Substitutions in a nanobody against an Actinomycetes NifU family protein

The surface this nanobody covered had three parts: a helical stretch with small side chains and acidic residues, a second, more hydrophobic helical stretch, and a loop carrying an aspartate and cysteines. The target was a NifU family protein from an Actinomycetes bacterium. No binding experiment backs what follows, and both the structures and the outcomes are predictions.

Target sequence: MSEQATLIEGNLTDLSTALAADGYRLSVADVSAHGLRLDIEALSDACPDCLVPPPVMETIVRAAIPDADRFTTIDITYPEAATTHG

Starting nanobody: QVQLQESGGGLVMTGGSLRLSCAVSGRNANDFTLAWFRQAPGKEREFVSGMRWSDDRTYSADSVKDRFTISRDKTKNTVYLQMNSLKPEDTAVYYCAAHPSEFKMIIPLSIFYEYWGQGTQVTVSS

Co-folded model of the target and the binder:
Amino acid sequence: MSEQATLIEGNLTDLSTALAADGYRLSVADVSAHGLRLDIEALSDACPDCLVPPPVMETIVRAAIPDADRFTTIDITYPEAATTHG
Amino acid sequence: QVQLQESGGGLVMTGGSLRLSCAVSGRNANDFTLAWFRQAPGKEREFVSGMRWSDDRTYSADSVKDRFTISRDKTKNTVYLQMNSLKPEDTAVYYCAAHPSEFKMIIPLSIFYEYWGQGTQVTVSS
Repeated sequence: MSEQATLIEGNLTDLSTALAADGYRLSVADVSAHGLRLDIEALSDACPDCLVPPPVMETIVRAAIPDADRFTTIDITYPEAATTHG
Repeated sequence: QVQLQESGGGLVMTGGSLRLSCAVSGRNANDFTLAWFRQAPGKEREFVSGMRWSDDRTYSADSVKDRFTISRDKTKNTVYLQMNSLKPEDTAVYYCAAHPSEFKMIIPLSIFYEYWGQGTQVTVSS
């Protein structure tokens, strides 16, 4: 895990805890100079209607990361069932 | 208009207990996700514990999850924070906050909460 990925995971600890409470796991898939990729995985006890829509989730992620505007792209991959909430 | 009023703060010895209350008026608490935040001198406001009123889902920050419990009384439209095994590092002003959420997720970031109480001081002495 890169040093940048570790720092980003630290910034996202509170969000990760909130997602875990509803049965989801957040992980950093990739960090580059201007791109951030996150994965949200549904666990066996996931609450199917508890995820916020992707644009709202991106807002939350950007608010949690200092200097988030350096990322021109933040791609958040939702579990397949959750992406049908829409 | 929505108002949140905290009570129950005070001075307590290390190892002691306090129960904070947050009375919700103006609207039914069922419309909200409720949370407790705290701010120690010189530190940023941090999430402590939160509750989705509609289904009683809760979670607490790792630093307090074994010692603090959030709960509610529907008849009093009130949320509680039971704080046990208190430590000097729990000294802070404790705030009740509410978000009228169309989202079920309990968001642990203060910028997402629309309504705030005035805060109640908790001081834990050695």

Numbering runs sequentially along each chain rather than by an antibody scheme. At the start, the binder's CDR2 lay against target T17, A18, A21 and D22. Its CDR3 reached across that same helix, the loop from D49 to P53, and V56 and I60 on the other helix. All substitutions below were in the binder, and each candidate was built on the running best and compared with it.

Candidate 1 was A29->L + K104->R + F112->E + E114->D. K104 had formed a salt bridge with target D49 and rested on C50, F112 had touched target I60, and the other two had no steady contact. If these substitutions were made, the prediction went, the binder would bind worse. No reliable pose emerged. Putting a charge against hydrophobic I60 was a plausible cause, though it was not tested separately.

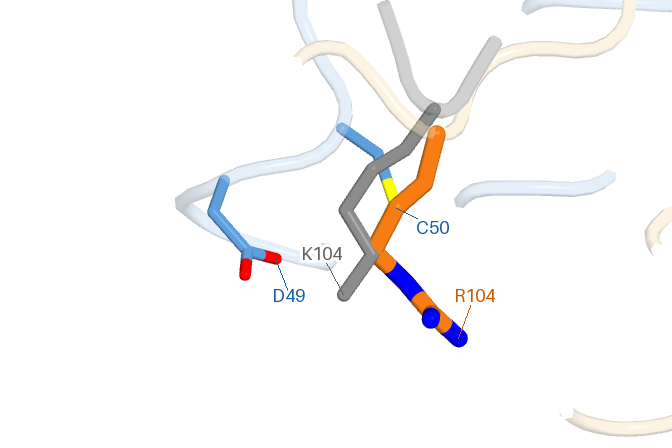
K104->R beside target D49 and C50, with the old side chain in gray, the new one in orange and target residues in blue. Each close-up shows one of several predicted models, with close polar atoms joined by dashes; a bond that most other predictions lack is treated as absent in the text.

Candidate 2 was K104->V + P108->S + F112->A. K104 had paired with target D49, P108 had lain against target D14 and A18, and F112 had met target I60. The predicted outcome for engagement of the target was a loss. The binder could not be placed with confidence. Giving up a charge pair, a rigid proline and an aromatic ring together offered several possible explanations.

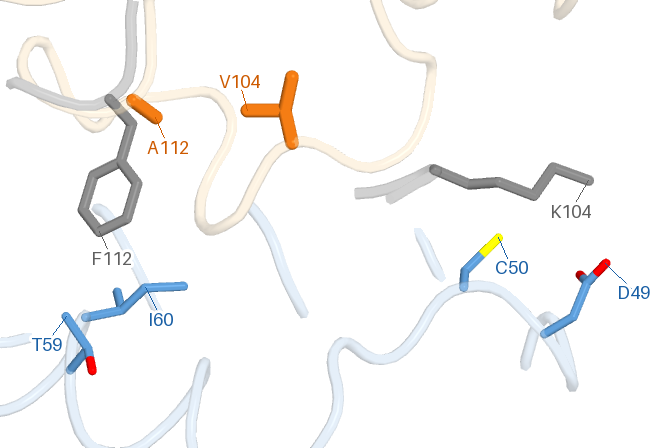
K104->V and F112->A laid onto the earlier design's pose, near target D49, C50, T59 and I60.

Candidate 3 was K104->R alone, replacing the lysine that met target D49 and C50. With it, the binder appeared in the model to bind more tightly, and it became the running best. Arginine kept the salt bridge and the C50 contact, while binder L109 gained contact with target A63. The broad guanidinium group probably paired with the aspartate better than lysine's amine did. This also suggested that candidate 1's loss came from its other substitutions.

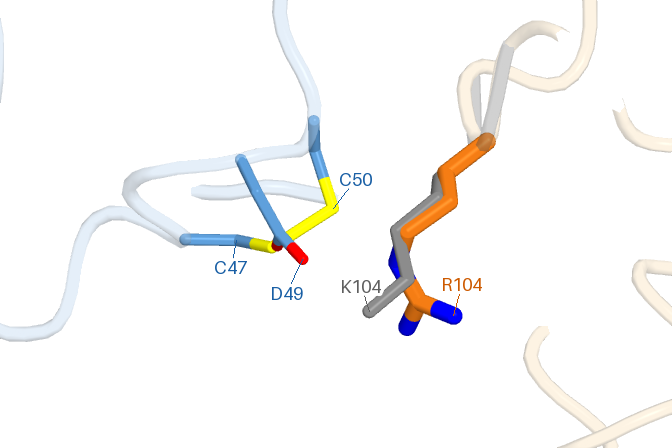
K104->R with target C47, D49 and C50.

Candidate 4 was R57->K + F103->Y. R57 had touched target A21 and hydrogen bonded to its backbone, and F103 had covered target V52, P53 and V56. If both were made, the binder was expected to bind better, so both were carried forward. The new residues kept the same contacts, as suited two conservative swaps: lysine still donated a hydrogen bond, and tyrosine still offered a ring to a nonpolar patch. The contacts did not explain the gain or show which substitution supplied it.

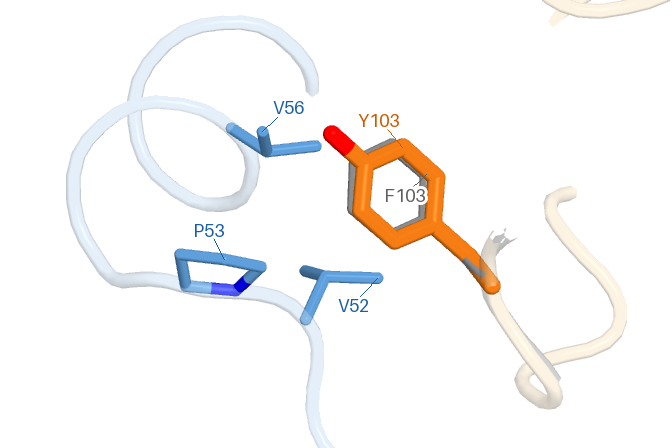
F103->Y with target V52, P53 and V56.

Candidate 5 was Y59->L. The tyrosine had lain across target T17, A18 and A21. The computed outcome for engagement was a loss. Leucine still touched T17 and A18 but no longer reached A21. Small side chains leave a fairly flat helix face, which a broad ring probably covered better than a shorter, branched chain.

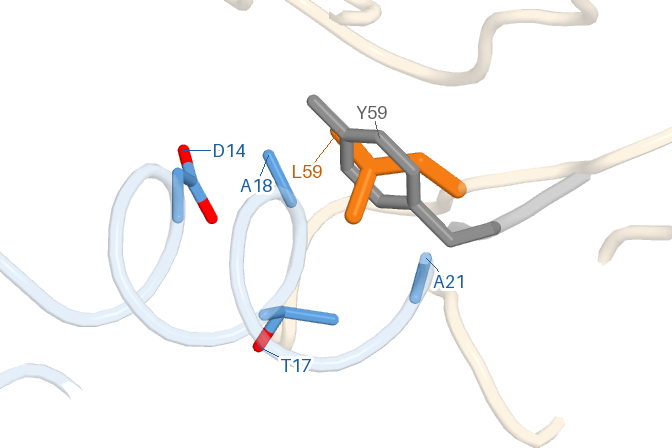
Y59->L with target D14, T17, A18 and A21.

Candidate 6 was Y59->R, replacing the same ring over target T17, A18 and A21. With it, the binder appeared to bind far less tightly in the prediction. There was no trustworthy pose to inspect. Arginine had the length, but a flexible, charged chain was presumably a poor cover for this largely nonpolar patch, even with acidic residues nearby.

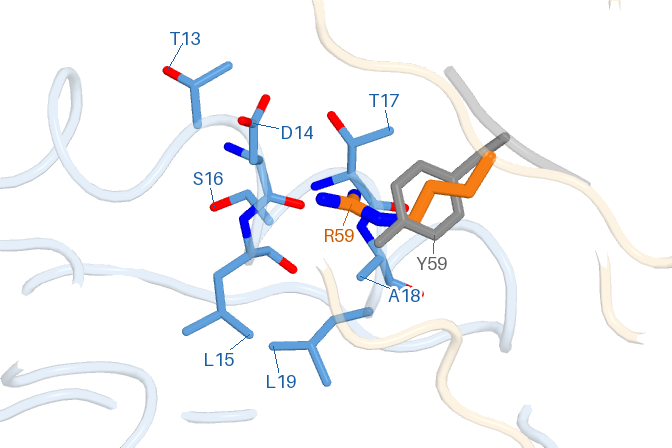
Y59->R laid onto the earlier design's pose, beside target residues T13 to L19.

Candidate 7 was Y59->R + L109->F. Y59 had covered target T17, A18 and A21, and L109 had rested against target I60 and A63. If this pair was introduced, the binder was predicted to bind far worse. Again the model settled on no dependable arrangement. Y59->R had produced a large loss by itself, so the result said little about phenylalanine at 109, except that it brought no rescue.

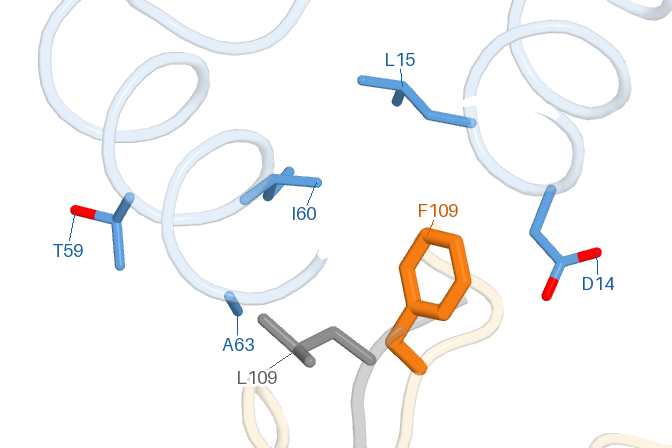
L109->F with target D14, L15, T59, I60 and A63.

Candidate 8 was A29->L + F32->L + H99->R + L109->T. Only L109 had steady target contacts, with I60 and A63. The modelled outcome for engagement was an improvement, making this the running best. T109 only grazed those two residues, and the other new side chains made no steady contact. However, binder M105 gained a backbone-to-backbone hydrogen bond with target C50. CDR3 may have settled more favorably against the target loop, though no single substitution could be credited.

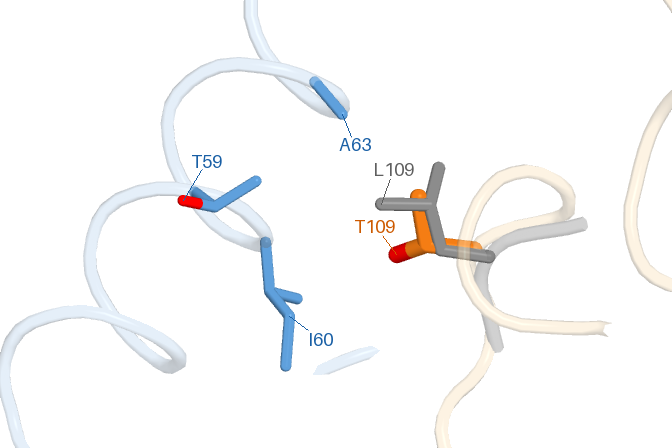
L109->T with target T59, I60 and A63.

Candidate 9 was D31->T + T58->S + P100->D, all at positions without steady target contact. With these, the binder appeared by computation to bind more tightly, and the candidate took over as the running best. The new residues also stayed off the target. Elsewhere, binder M105 gained contact with target M57 and T109 with target I60, while Y103 lost target V56. The effect was probably indirect, perhaps a shift in loop shape that seated the methionine better.

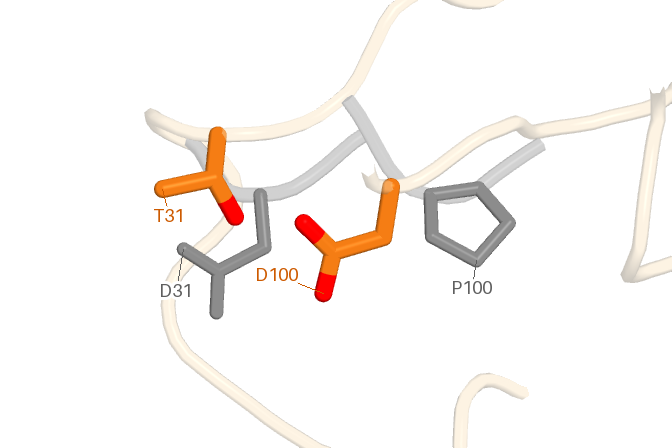
D31->T and P100->D, with no target residue close enough to be drawn.

Candidate 10 was K57->V + I106->N. K57 had hydrogen bonded to the backbone of target A21, and I106 had brushed target A18 and D22. If both were made, the binder was expected to bind far worse. V57 touched A21 but had no side-chain donor for the hydrogen bond, N106 only skimmed A18, and binder T109 lost target I60. Either the missing bond or a polar residue disturbing CDR3 could have been responsible.

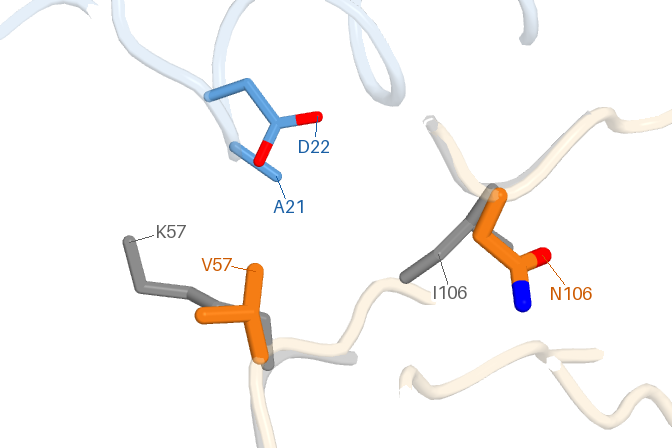
K57->V and I106->N with target A21 and D22.

Candidate 11 was P108->K, replacing a proline that sat against target D14. The predicted outcome for engagement was a large loss. No convincing pose was found, although lysine beside an aspartate might have looked attractive. Proline likely held the CDR3 backbone in shape and fitted a space unsuited to a long, charged chain.

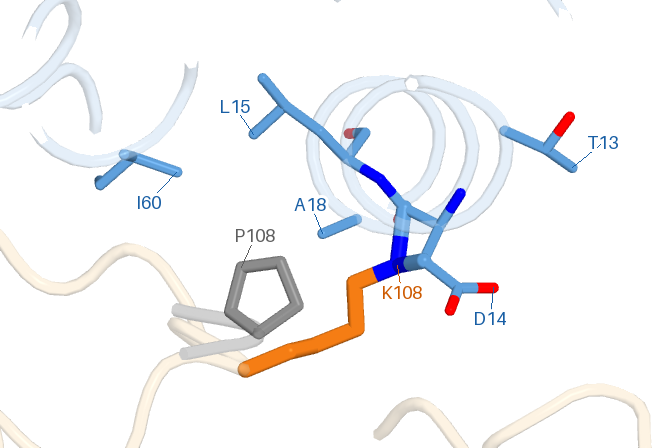
P108->K with target T13, D14, L15, A18 and I60.

Candidate 12 was Y59->Q + Y103->M + P108->K. Y59 had touched target T17 and A18, Y103 had covered target L51, V52 and P53, and P108 had met target D14. With all three, the binder appeared in the model to bind far less tightly. Its placement was uncertain. Since P108->K alone had caused a large loss, the cost of removing the two rings could not be read here.

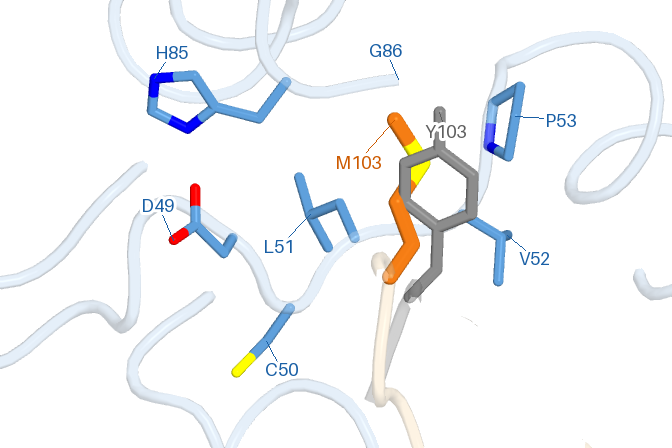
Y103->M with target residues D49 to P53, H85 and G86.

Candidate 13 was T33->V + D56->G + R104->P + F112->E. Binder T33 and D56 had no steady contact. R104 had paired with target D49 and touched C50, while F112 had spanned target V56, T59 and I60. If these were made, the binder was predicted to bind worse. P104 kept only C50, E112 kept only I60, and binder T109 lost I60. The missing salt bridge and the reduced hydrophobic cover were both likely contributors.

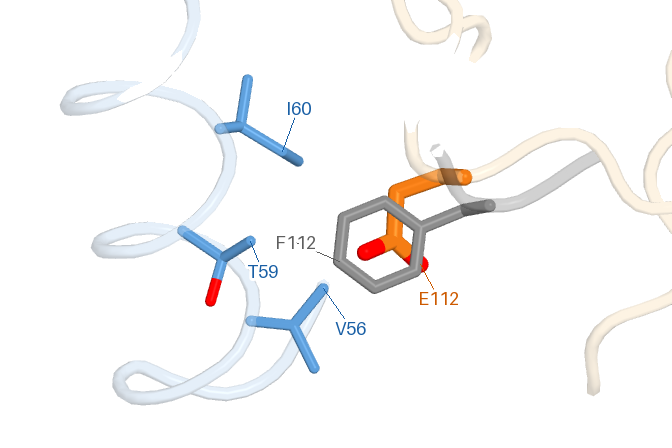
F112->E with target V56, T59 and I60.

Candidate 14 was K57->R + R104->K + T109->V. K57 had bonded to the backbone of target A21, R104 had engaged target D49 and C50, and T109 had touched target I60 and A63. The computed outcome for engagement was a large loss. R57 kept the hydrogen bond and added nonpolar contact with A21, and V109 kept the same partners. K104 still touched D49 and C50, but without the salt bridge. That fitted the preference for arginine in candidate 3, though the other swaps may have shared the blame.

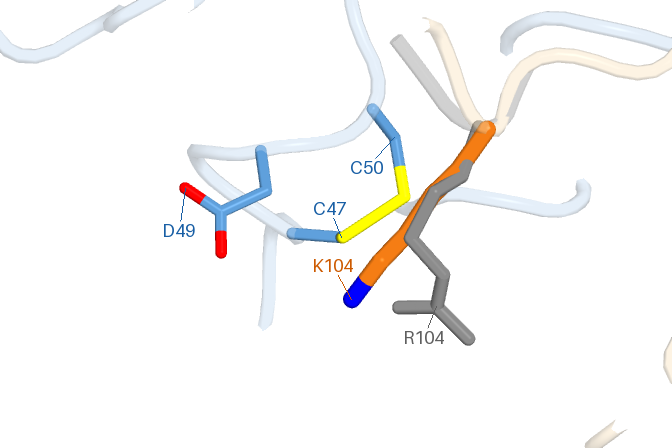
R104->K with target C47, D49 and C50.

Candidate 15 was R52->V + R104->K + I107->V. R52 and R104 had formed salt bridges with target D22 and D49 respectively, and I107 had rested on target I60. With these substitutions, the binder appeared to bind far less tightly in the prediction. V52 made no steady contact, K104 kept only C50, and V107 still reached I60. Binder K57 switched from the A21 backbone to a salt bridge with D22, and binder framework residue D62 lost its contacts with target T13 and D14. The new charge pair apparently could not make up for those losses.

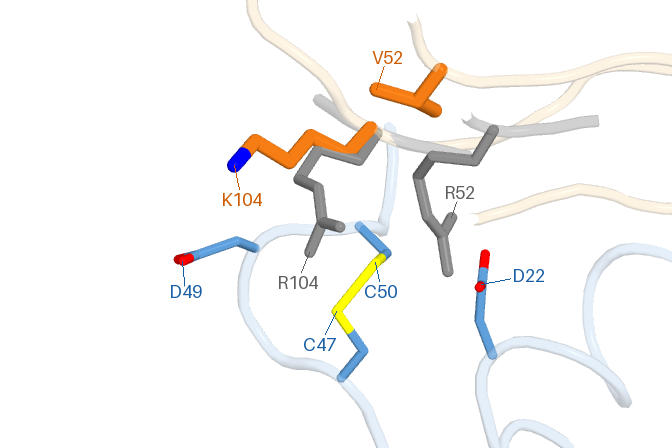
R104->K and R52->V with target D22, C47, D49 and C50.

Candidate 16 was L29->A + T33->V + R99->D + F112->E. L29 and T33 had no steady contact, R99 had lightly touched target V52, and F112 had covered target V56, T59 and I60. If all four were made, the binder was expected to bind far worse. A29, V33 and D99 made no steady contact, and E112 reached only I60. Glutamate again seemed a poor match for that hydrophobic face, though the charge reversal at 99 could also have unsettled CDR3.

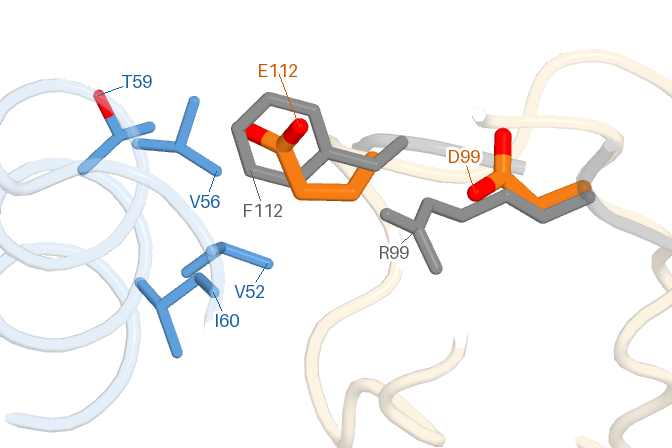
F112->E and R99->D with target V52, V56, T59 and I60.

The overall best was candidate 9, which carried the substitutions from candidates 3, 4, 8 and 9. It was predicted to bind far better than the start, with a confidently modelled interface.

Final sequence: QVQLQESGGGLVMTGGSLRLSCAVSGRNLNTLTLAWFRQAPGKEREFVSGMRWSDDKSYSADSVKDRFTISRDKTKNTVYLQMNSLKPEDTAVYYCAARDSEYRMIIPTSIFYEYWGQGTQVTVSS

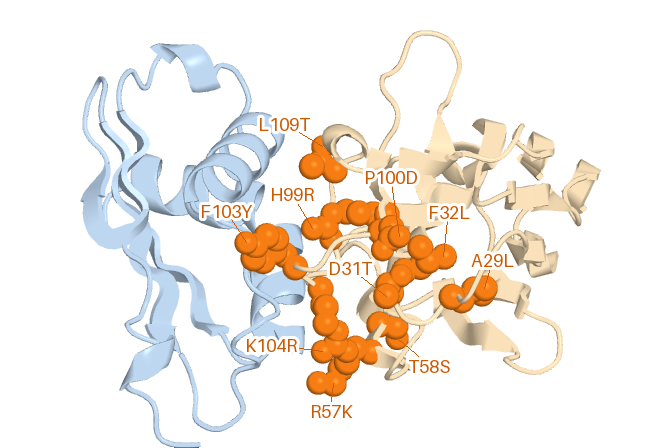
The whole final complex, with the target in pale blue, the binder in pale orange and side chains that differ from the start as orange spheres.

Against this target, the predictions favored a largely nonpolar contact surface with positive charges placed at particular acidic residues. At the target loop, that meant arginine at binder 104 for D49, an aromatic ring at 103 over L51, V52 and P53, and M105 touching L19, V52 and M57 while bonding to the C50 backbone. Along the first helix, the favored design had R52 paired with D22, a hydrogen bond donor at 57 for the A21 backbone, tyrosine at 59 over T17 and A18, proline at 108 beside D14, and framework D62 against T13 and D14. Binder I107, T109 and F112 covered the second helix around target I60.

The clearest evidence came from single substitutions, which favored arginine over lysine at 104 and argued against leucine or arginine at 59 and lysine at 108. Removing R52, putting valine at 57, or making 112 small or acidic also accompanied predicted losses, but only alongside other changes, so those are softer warnings. Positions off the interface were worth varying too, since one predicted gain came entirely from them.